Researcher: The site on this bacterial putative cold shock protein A mixes exposed phenylalanines with lysines and acidic residues. How does a minibinder cover greasy rings while accommodating both kinds of charge?

The target is: MNIVKRILNKIVNHKYKVMKEGTVKFFNSAKGFGFIKPKDSDEDVFVHQSGLIDEIRENDSVKFTVERGEKGMNAINVKLS

The starting binder, 72 residues long, is: MSEEELRELRKRLLADYLRLYYNKARRLLRGELFEEAARRLVRFFSEPPDDEPVDEERYEERFYEIVREVRQ

The predicted pose of the binder on its target:
């Protein structure tokens, strides 16, 4: 793979963030926060209601992406699997 | 700022403090000690009414209290 093709793949992959899978550890809809346990990590990921596509509940299977926010890592684009 | 806007700001600030202390507990504790601390942190940050002012010193004091409790 030449360097130009590698650079272009990097740009495209950044735009289409890696989708992760996990299980909702808990979610408090009244307070608008919770945590997701990713399948590929022991590190729970914070989720705020603003990051939800679907409504979620404890033990739901979800797909999501992780982004770095001002206050730490967040799950966003969270949807039911 | 309206009462509704203030209430929503307080909810967001509480969520941010839960994230902060949840992650801090993960760095200080492992396994079942972390899981117990995490449950207590979630309970604590879920209890305040939405019209209660943010109290950073209380949150920090409760955090270290929880860490001590689970280590006993």

Modeller: Every structure and effect on binding here is a prediction model's educated guess, and none is a measurement. Each round compares one binder mutation with the parent, the best design so far.

Researcher: Take p.Arg19Glu, in helix 1. The arginine lies against target Phe46 and Lys71, and hydrogen-bonds to Asn74 and the Lys71 backbone.

Modeller: It is predicted to be severely damaging. No reliable binding arrangement emerges. Shortening the side chain and reversing its charge probably undoes those hydrogen bonds.

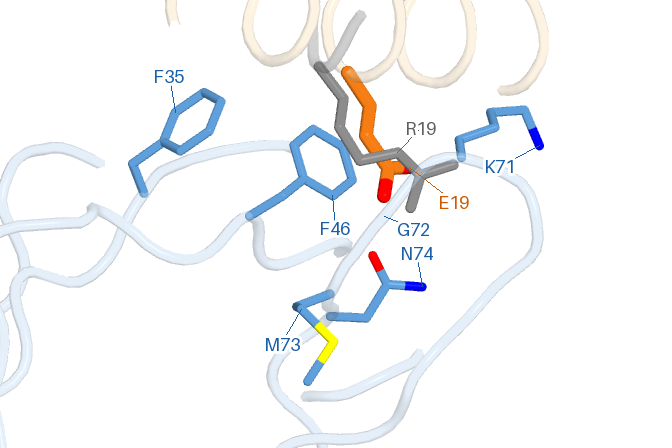
The p.Arg19Glu site, with the old side chain gray, the new one orange and target residues, including Phe46, Lys71 and Asn74, blue. Only one of the repeated predictions is pictured each time, with dashes for its possible hydrogen bonds; a bond that most other predictions lack is treated as absent in the text.

Researcher: In helix 2, binder Glu35 forms a salt bridge with target Lys25. What about p.Glu35Lys?

Modeller: Predicted binding is far weaker, and the binder's placement becomes uncertain. An attraction to target Lys25 has presumably turned into repulsion.

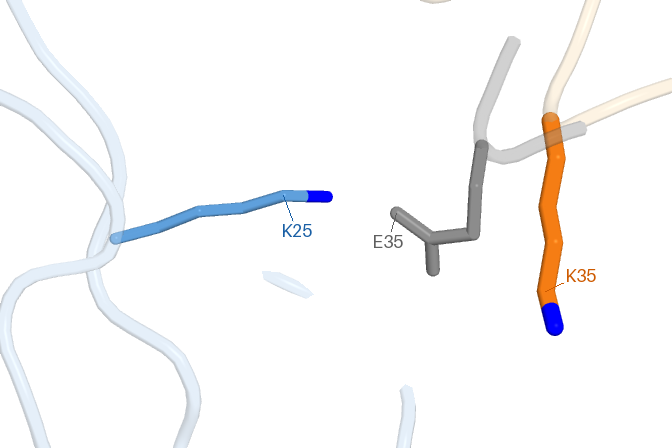
Mutation p.Glu35Lys beside target Lys25.

Researcher: And p.Arg26Ile, where the helix 1 arginine rests on target Glu43?

Modeller: A predicted loss. Isoleucine still touches Glu43, but target Lys71 loses its salt bridge to binder Asp16 and its backbone hydrogen bond to binder Arg19. A branched hydrocarbon may suit this acidic edge poorly.

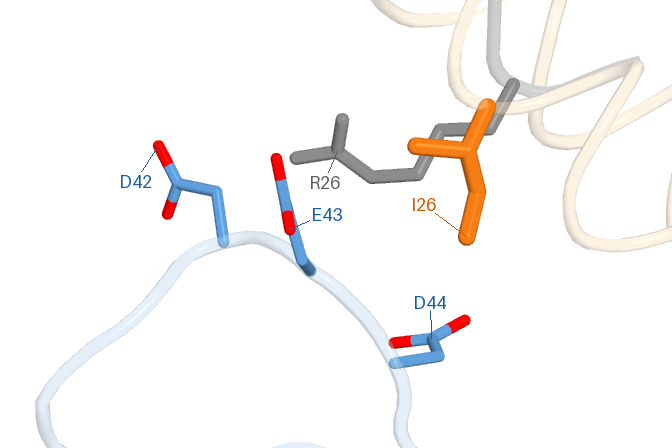
Mutation p.Arg26Ile near target Asp42, Glu43 and Asp44.

Researcher: What does p.Arg19Val do, replacing the arginine that reaches target Phe46, Lys71 and Asn74?

Modeller: It underperforms badly in silico, with no dependable pose. Valine is probably too short for those contacts, and its side chain cannot hydrogen-bond.

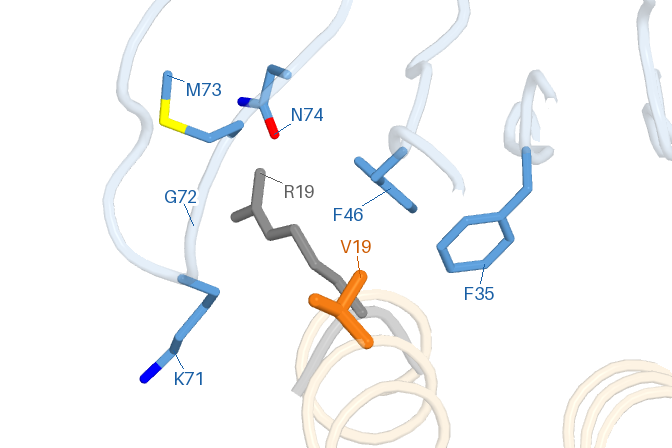
Mutation p.Arg19Val with target Phe46, Lys71 and Asn74.

Researcher: Binder Lys11, in helix 1, hydrogen-bonds to the target's Ala30 backbone and leans on its Lys31. How does p.Lys11Trp fare?

Modeller: It is predicted to diminish binding sharply. The complex becomes ill-defined, perhaps because a bulky indole cannot approach that loop as a flexible amine does.

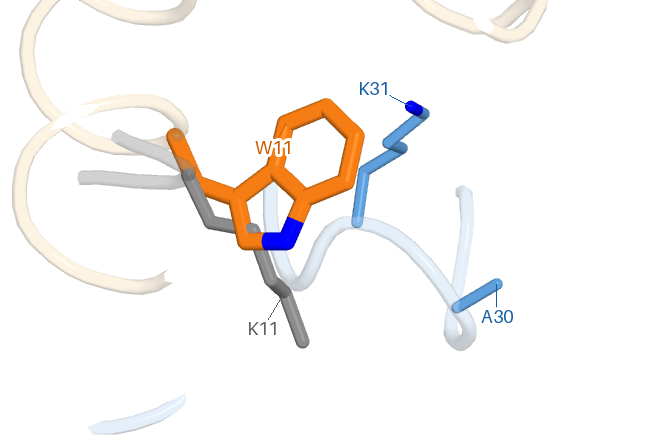
Mutation p.Lys11Trp beside target Ala30 and Lys31.

Researcher: Consider p.Pro48Ile. This loop proline hydrogen-bonds through its backbone to target Lys31.

Modeller: That is predicted to be advantageous, and it enters the parent. The same backbone bond persists, so the contacts don't explain the gain.

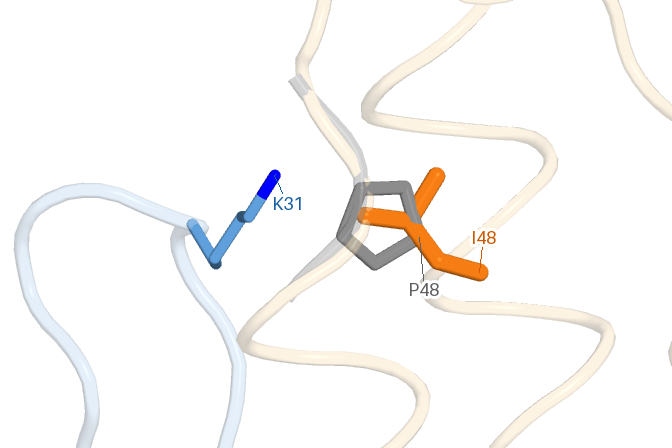
Mutation p.Pro48Ile near target Lys31.

Researcher: What of p.Ala15Ser, in helix 1, where alanine sits on target Phe33?

Modeller: Predicted binding is weaker. Serine touches target Phe46 as well as Phe33, but burying a hydroxyl against these rings probably costs more than it returns.

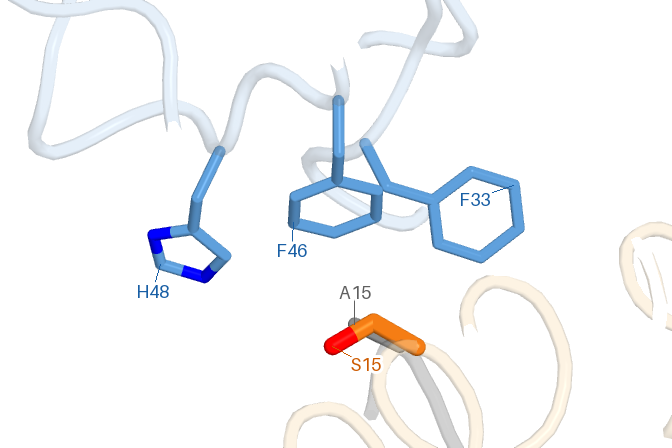
Mutation p.Ala15Ser with target Phe33, Phe46 and His48.

Researcher: Binder Ile48 now makes the backbone bond to target Lys31. What happens with p.Ile48Glu?

Modeller: It is predicted to be tolerated, with essentially no change, so isoleucine stays. The bond survives again, plausibly because it needs no particular side chain.

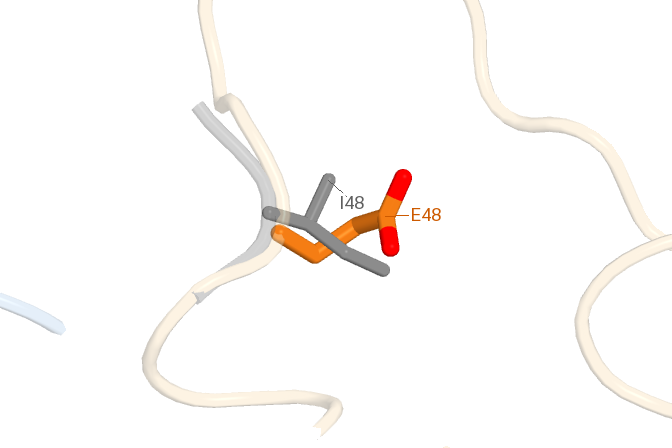
Mutation p.Ile48Glu, with no target residue near enough to be drawn.

Researcher: How about p.Val42Ile? This helix 2 valine contacts target Phe26.

Modeller: It underperforms in silico. Isoleucine meets the same ring, so the contacts offer no clear cause, though the extra carbon may crowd the fit.

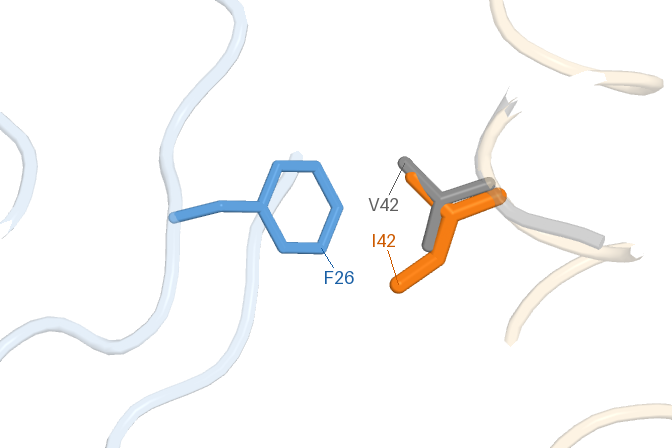
Mutation p.Val42Ile beside target Phe26.

Researcher: Binder Leu18, in helix 1, spans target Phe33 and Phe35. What follows from p.Leu18Met?

Modeller: A predicted loss. Methionine keeps only target Phe33. Its flexible chain may take up room without covering the other ring.

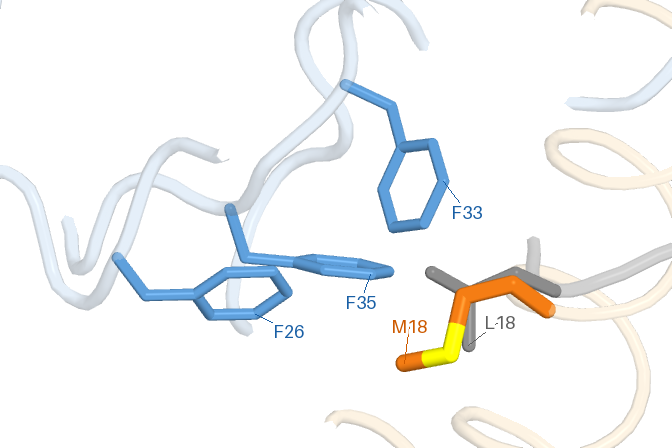
Mutation p.Leu18Met with target Phe26, Phe33 and Phe35.

Researcher: And p.Phe34Met, in helix 2, where the ring only grazes target Lys25 and Asp44?

Modeller: It is predicted to be very damaging, and no convincing complex results. With so little target contact, binder Phe34 may act by supporting the binder's own helices.

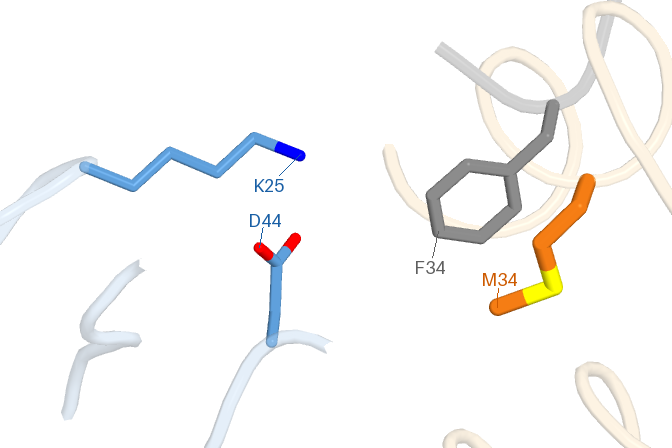
Mutation p.Phe34Met near target Lys25 and Asp44.

Researcher: Does p.Phe34Asp, replacing that same lightly touching ring, behave similarly?

Modeller: It also brings a large predicted loss. Aspartate finds no lasting target contact. Both results fit a structural need for the aromatic ring.

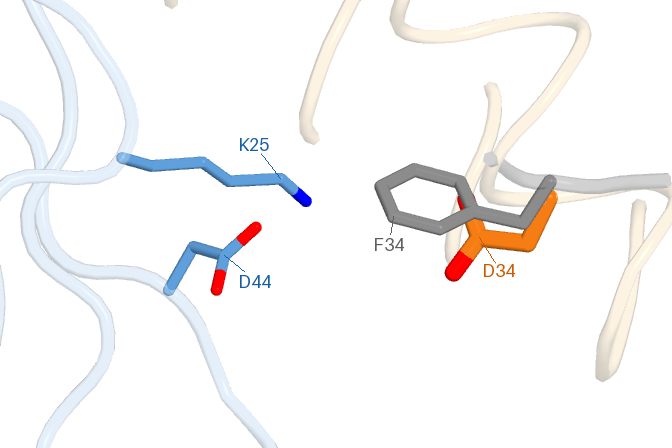
Mutation p.Phe34Asp near target Lys25 and Asp44.

Researcher: In this parent, Arg12 of helix 1 just brushes target His48. What about p.Arg12Met?

Modeller: Predicted binding is much weaker. Methionine brushes the histidine too, so the contacts leave this unexplained. Arginine hydrogen-bonds to it in the starting design, and that ability may matter.

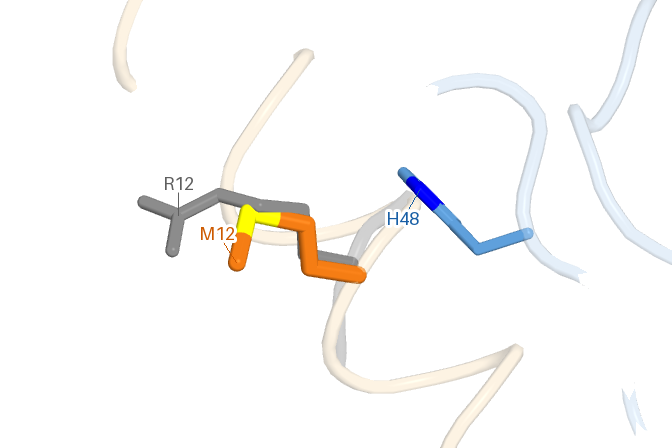
Mutation p.Arg12Met beside target His48.

Researcher: How does p.Arg19Glu fare on the current parent, where arginine contacts target Phe46 and Lys71 and hydrogen-bonds to Asn74?

Modeller: Again, a heavy predicted loss. Glutamate keeps the packing but lacks the Asn74 bond. New hydrogen bonds, from binder Arg12 to target His48 and from binder Asn23 to the target's Lys71 backbone, apparently cannot compensate.

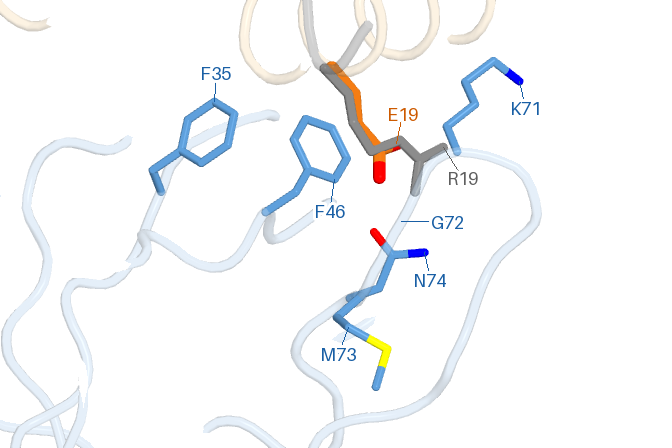
Mutation p.Arg19Glu with target Phe46, Lys71 and Asn74.

Researcher: What about p.Leu18Ala, replacing the leucine across target Phe33 and Phe35?

Modeller: It is predicted to boost binding and is carried forward. Alanine keeps target Phe33, and binder Val42 now reaches target Phe35, although binder Ser46 loses its hydrogen bond to target Asn28. Unlike methionine, alanine may leave room for helix 2 to cover the vacated ring.

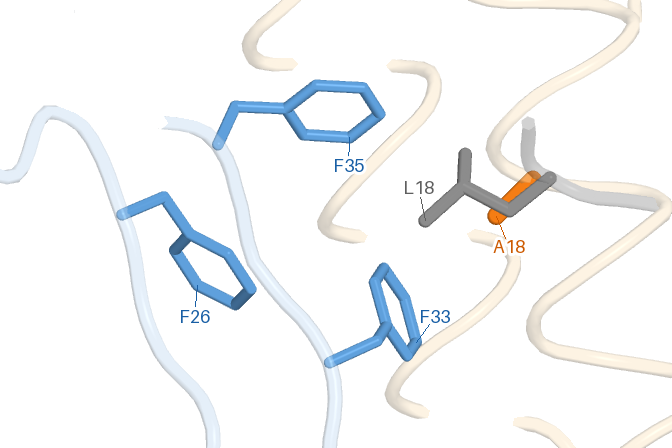
Mutation p.Leu18Ala with target Phe26, Phe33 and Phe35.

Researcher: Binder Tyr22, in helix 1, lies against target Phe35 and Asp44 and hydrogen-bonds to Lys25 and Asp44. What does p.Tyr22Arg do?

Modeller: It greatly underperforms in silico, leaving the pose unresolved. Arginine could in principle pair with aspartate, but probably cannot reproduce the fit of a ring tipped with a hydroxyl.

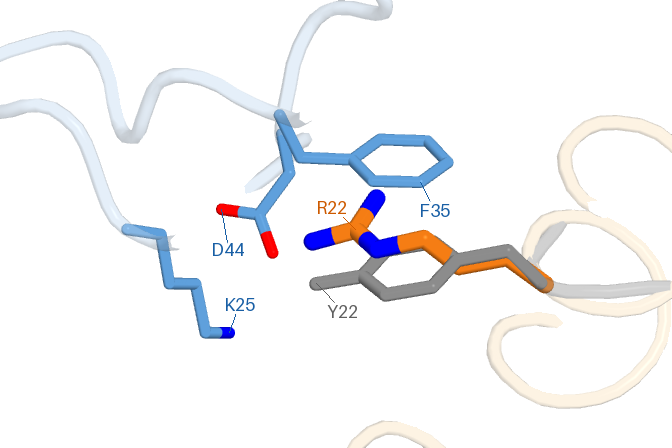
The p.Tyr22Arg variant laid onto the earlier design's pose, with target Lys25, Phe35 and Asp44.

Researcher: And p.Tyr22Phe, removing the hydroxyl that bonds to target Lys25 and Asp44?

Modeller: Predicted binding is far weaker. The ring touches target Phe35, Asp44, Val45 and Phe46. Binder Ala18 and Arg19 gain contacts, while binder Arg26 leaves target Glu43. The added packing seemingly cannot replace the hydroxyl's bonds.

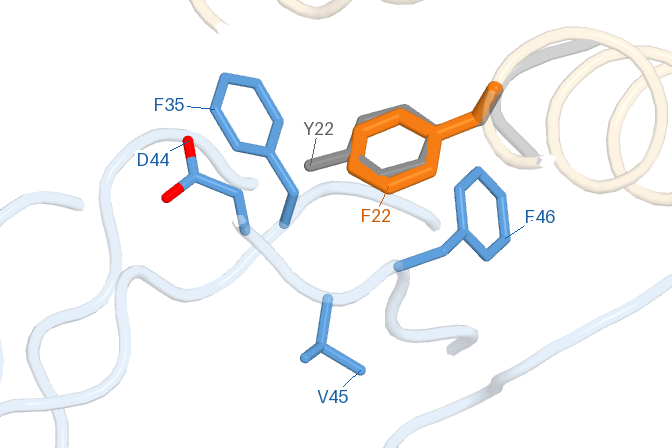
Mutation p.Tyr22Phe, with the old binder laid onto the new pose, near target Phe35, Asp44, Val45 and Phe46.

Researcher: The parent's Arg26 still rests on target Glu43. What about p.Arg26Gln?

Modeller: A predicted gain, and it joins the parent. Glutamine contacts target Glu43 and Asp44 and hydrogen-bonds to the Asp44 backbone. That bond, impossible for isoleucine's side chain, may explain the difference. Elsewhere, binder Tyr22 and Arg39 reach target Phe26, binder Ser46 regains target Asn28, and binder Asp16 leaves target Lys71.

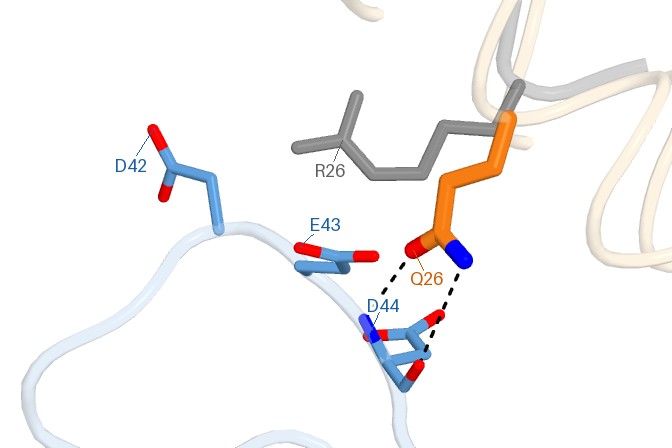
Mutation p.Arg26Gln near target Asp42, Glu43 and Asp44.

Researcher: Binder Tyr22 now touches target Phe26, Phe35 and Asp44, hydrogen-bonding to the aspartate. How does p.Tyr22Phe fare here?

Modeller: It is predicted to be highly damaging, with no trustworthy pose. Both parents have the hydroxyl's bond to target Asp44, which suggests that it is important.

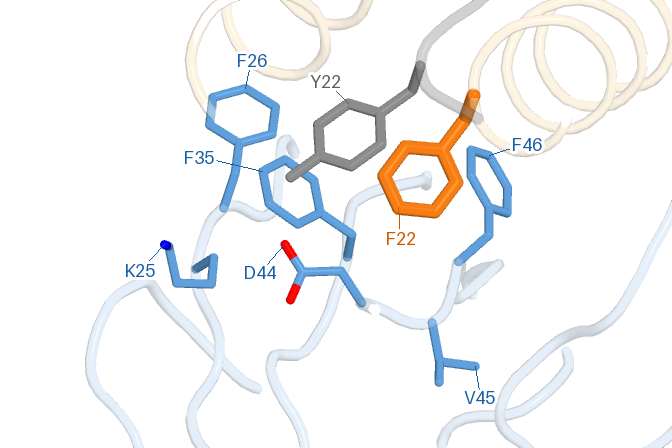
Mutation p.Tyr22Phe with target Lys25, Phe26, Phe35 and Asp44.

Researcher: Which design is best overall?

Modeller: The one combining p.Pro48Ile, p.Leu18Ala and p.Arg26Gln. It far outperforms the start in silico, and its interface is confidently predicted.

Its sequence is: MSEEELRELRKRLLADYARLYYNKAQRLLRGELFEEAARRLVRFFSEIPDDEPVDEERYEERFYEIVREVRQ

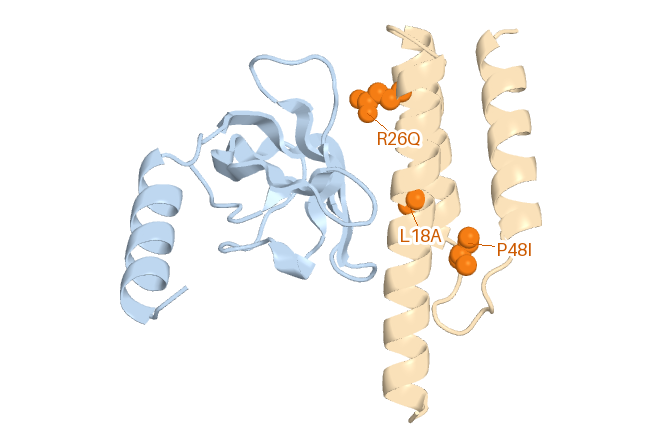
The whole final complex, with the target pale blue, the binder pale orange and side chains that differ from the start as orange spheres.

Researcher: So what does this target want from a binder?

Modeller: The predictions favor compact nonpolar side chains over the target's phenylalanines: binder Ala15, Ala18 and Val42. Around them, they favor well-placed polar groups. Binder Tyr22 offers a ring to target Phe35 and a hydroxyl to Asp44, binder Arg19 reaches target Asn74, and binder Glu35 pairs with target Lys25. Binder Lys11 and Gln26 hydrogen-bond to the target backbone.

They also favor keeping binder Arg12 and Phe34, despite modest contacts, and having isoleucine or glutamate at binder position 48. On the binder, they argue against charge reversal at 19 or 35, a hydroxyl at 15, extra bulk at 18 or 42, and hydrophobic replacements for the hydrogen-bonding side chains at 11, 19, 22 and 26.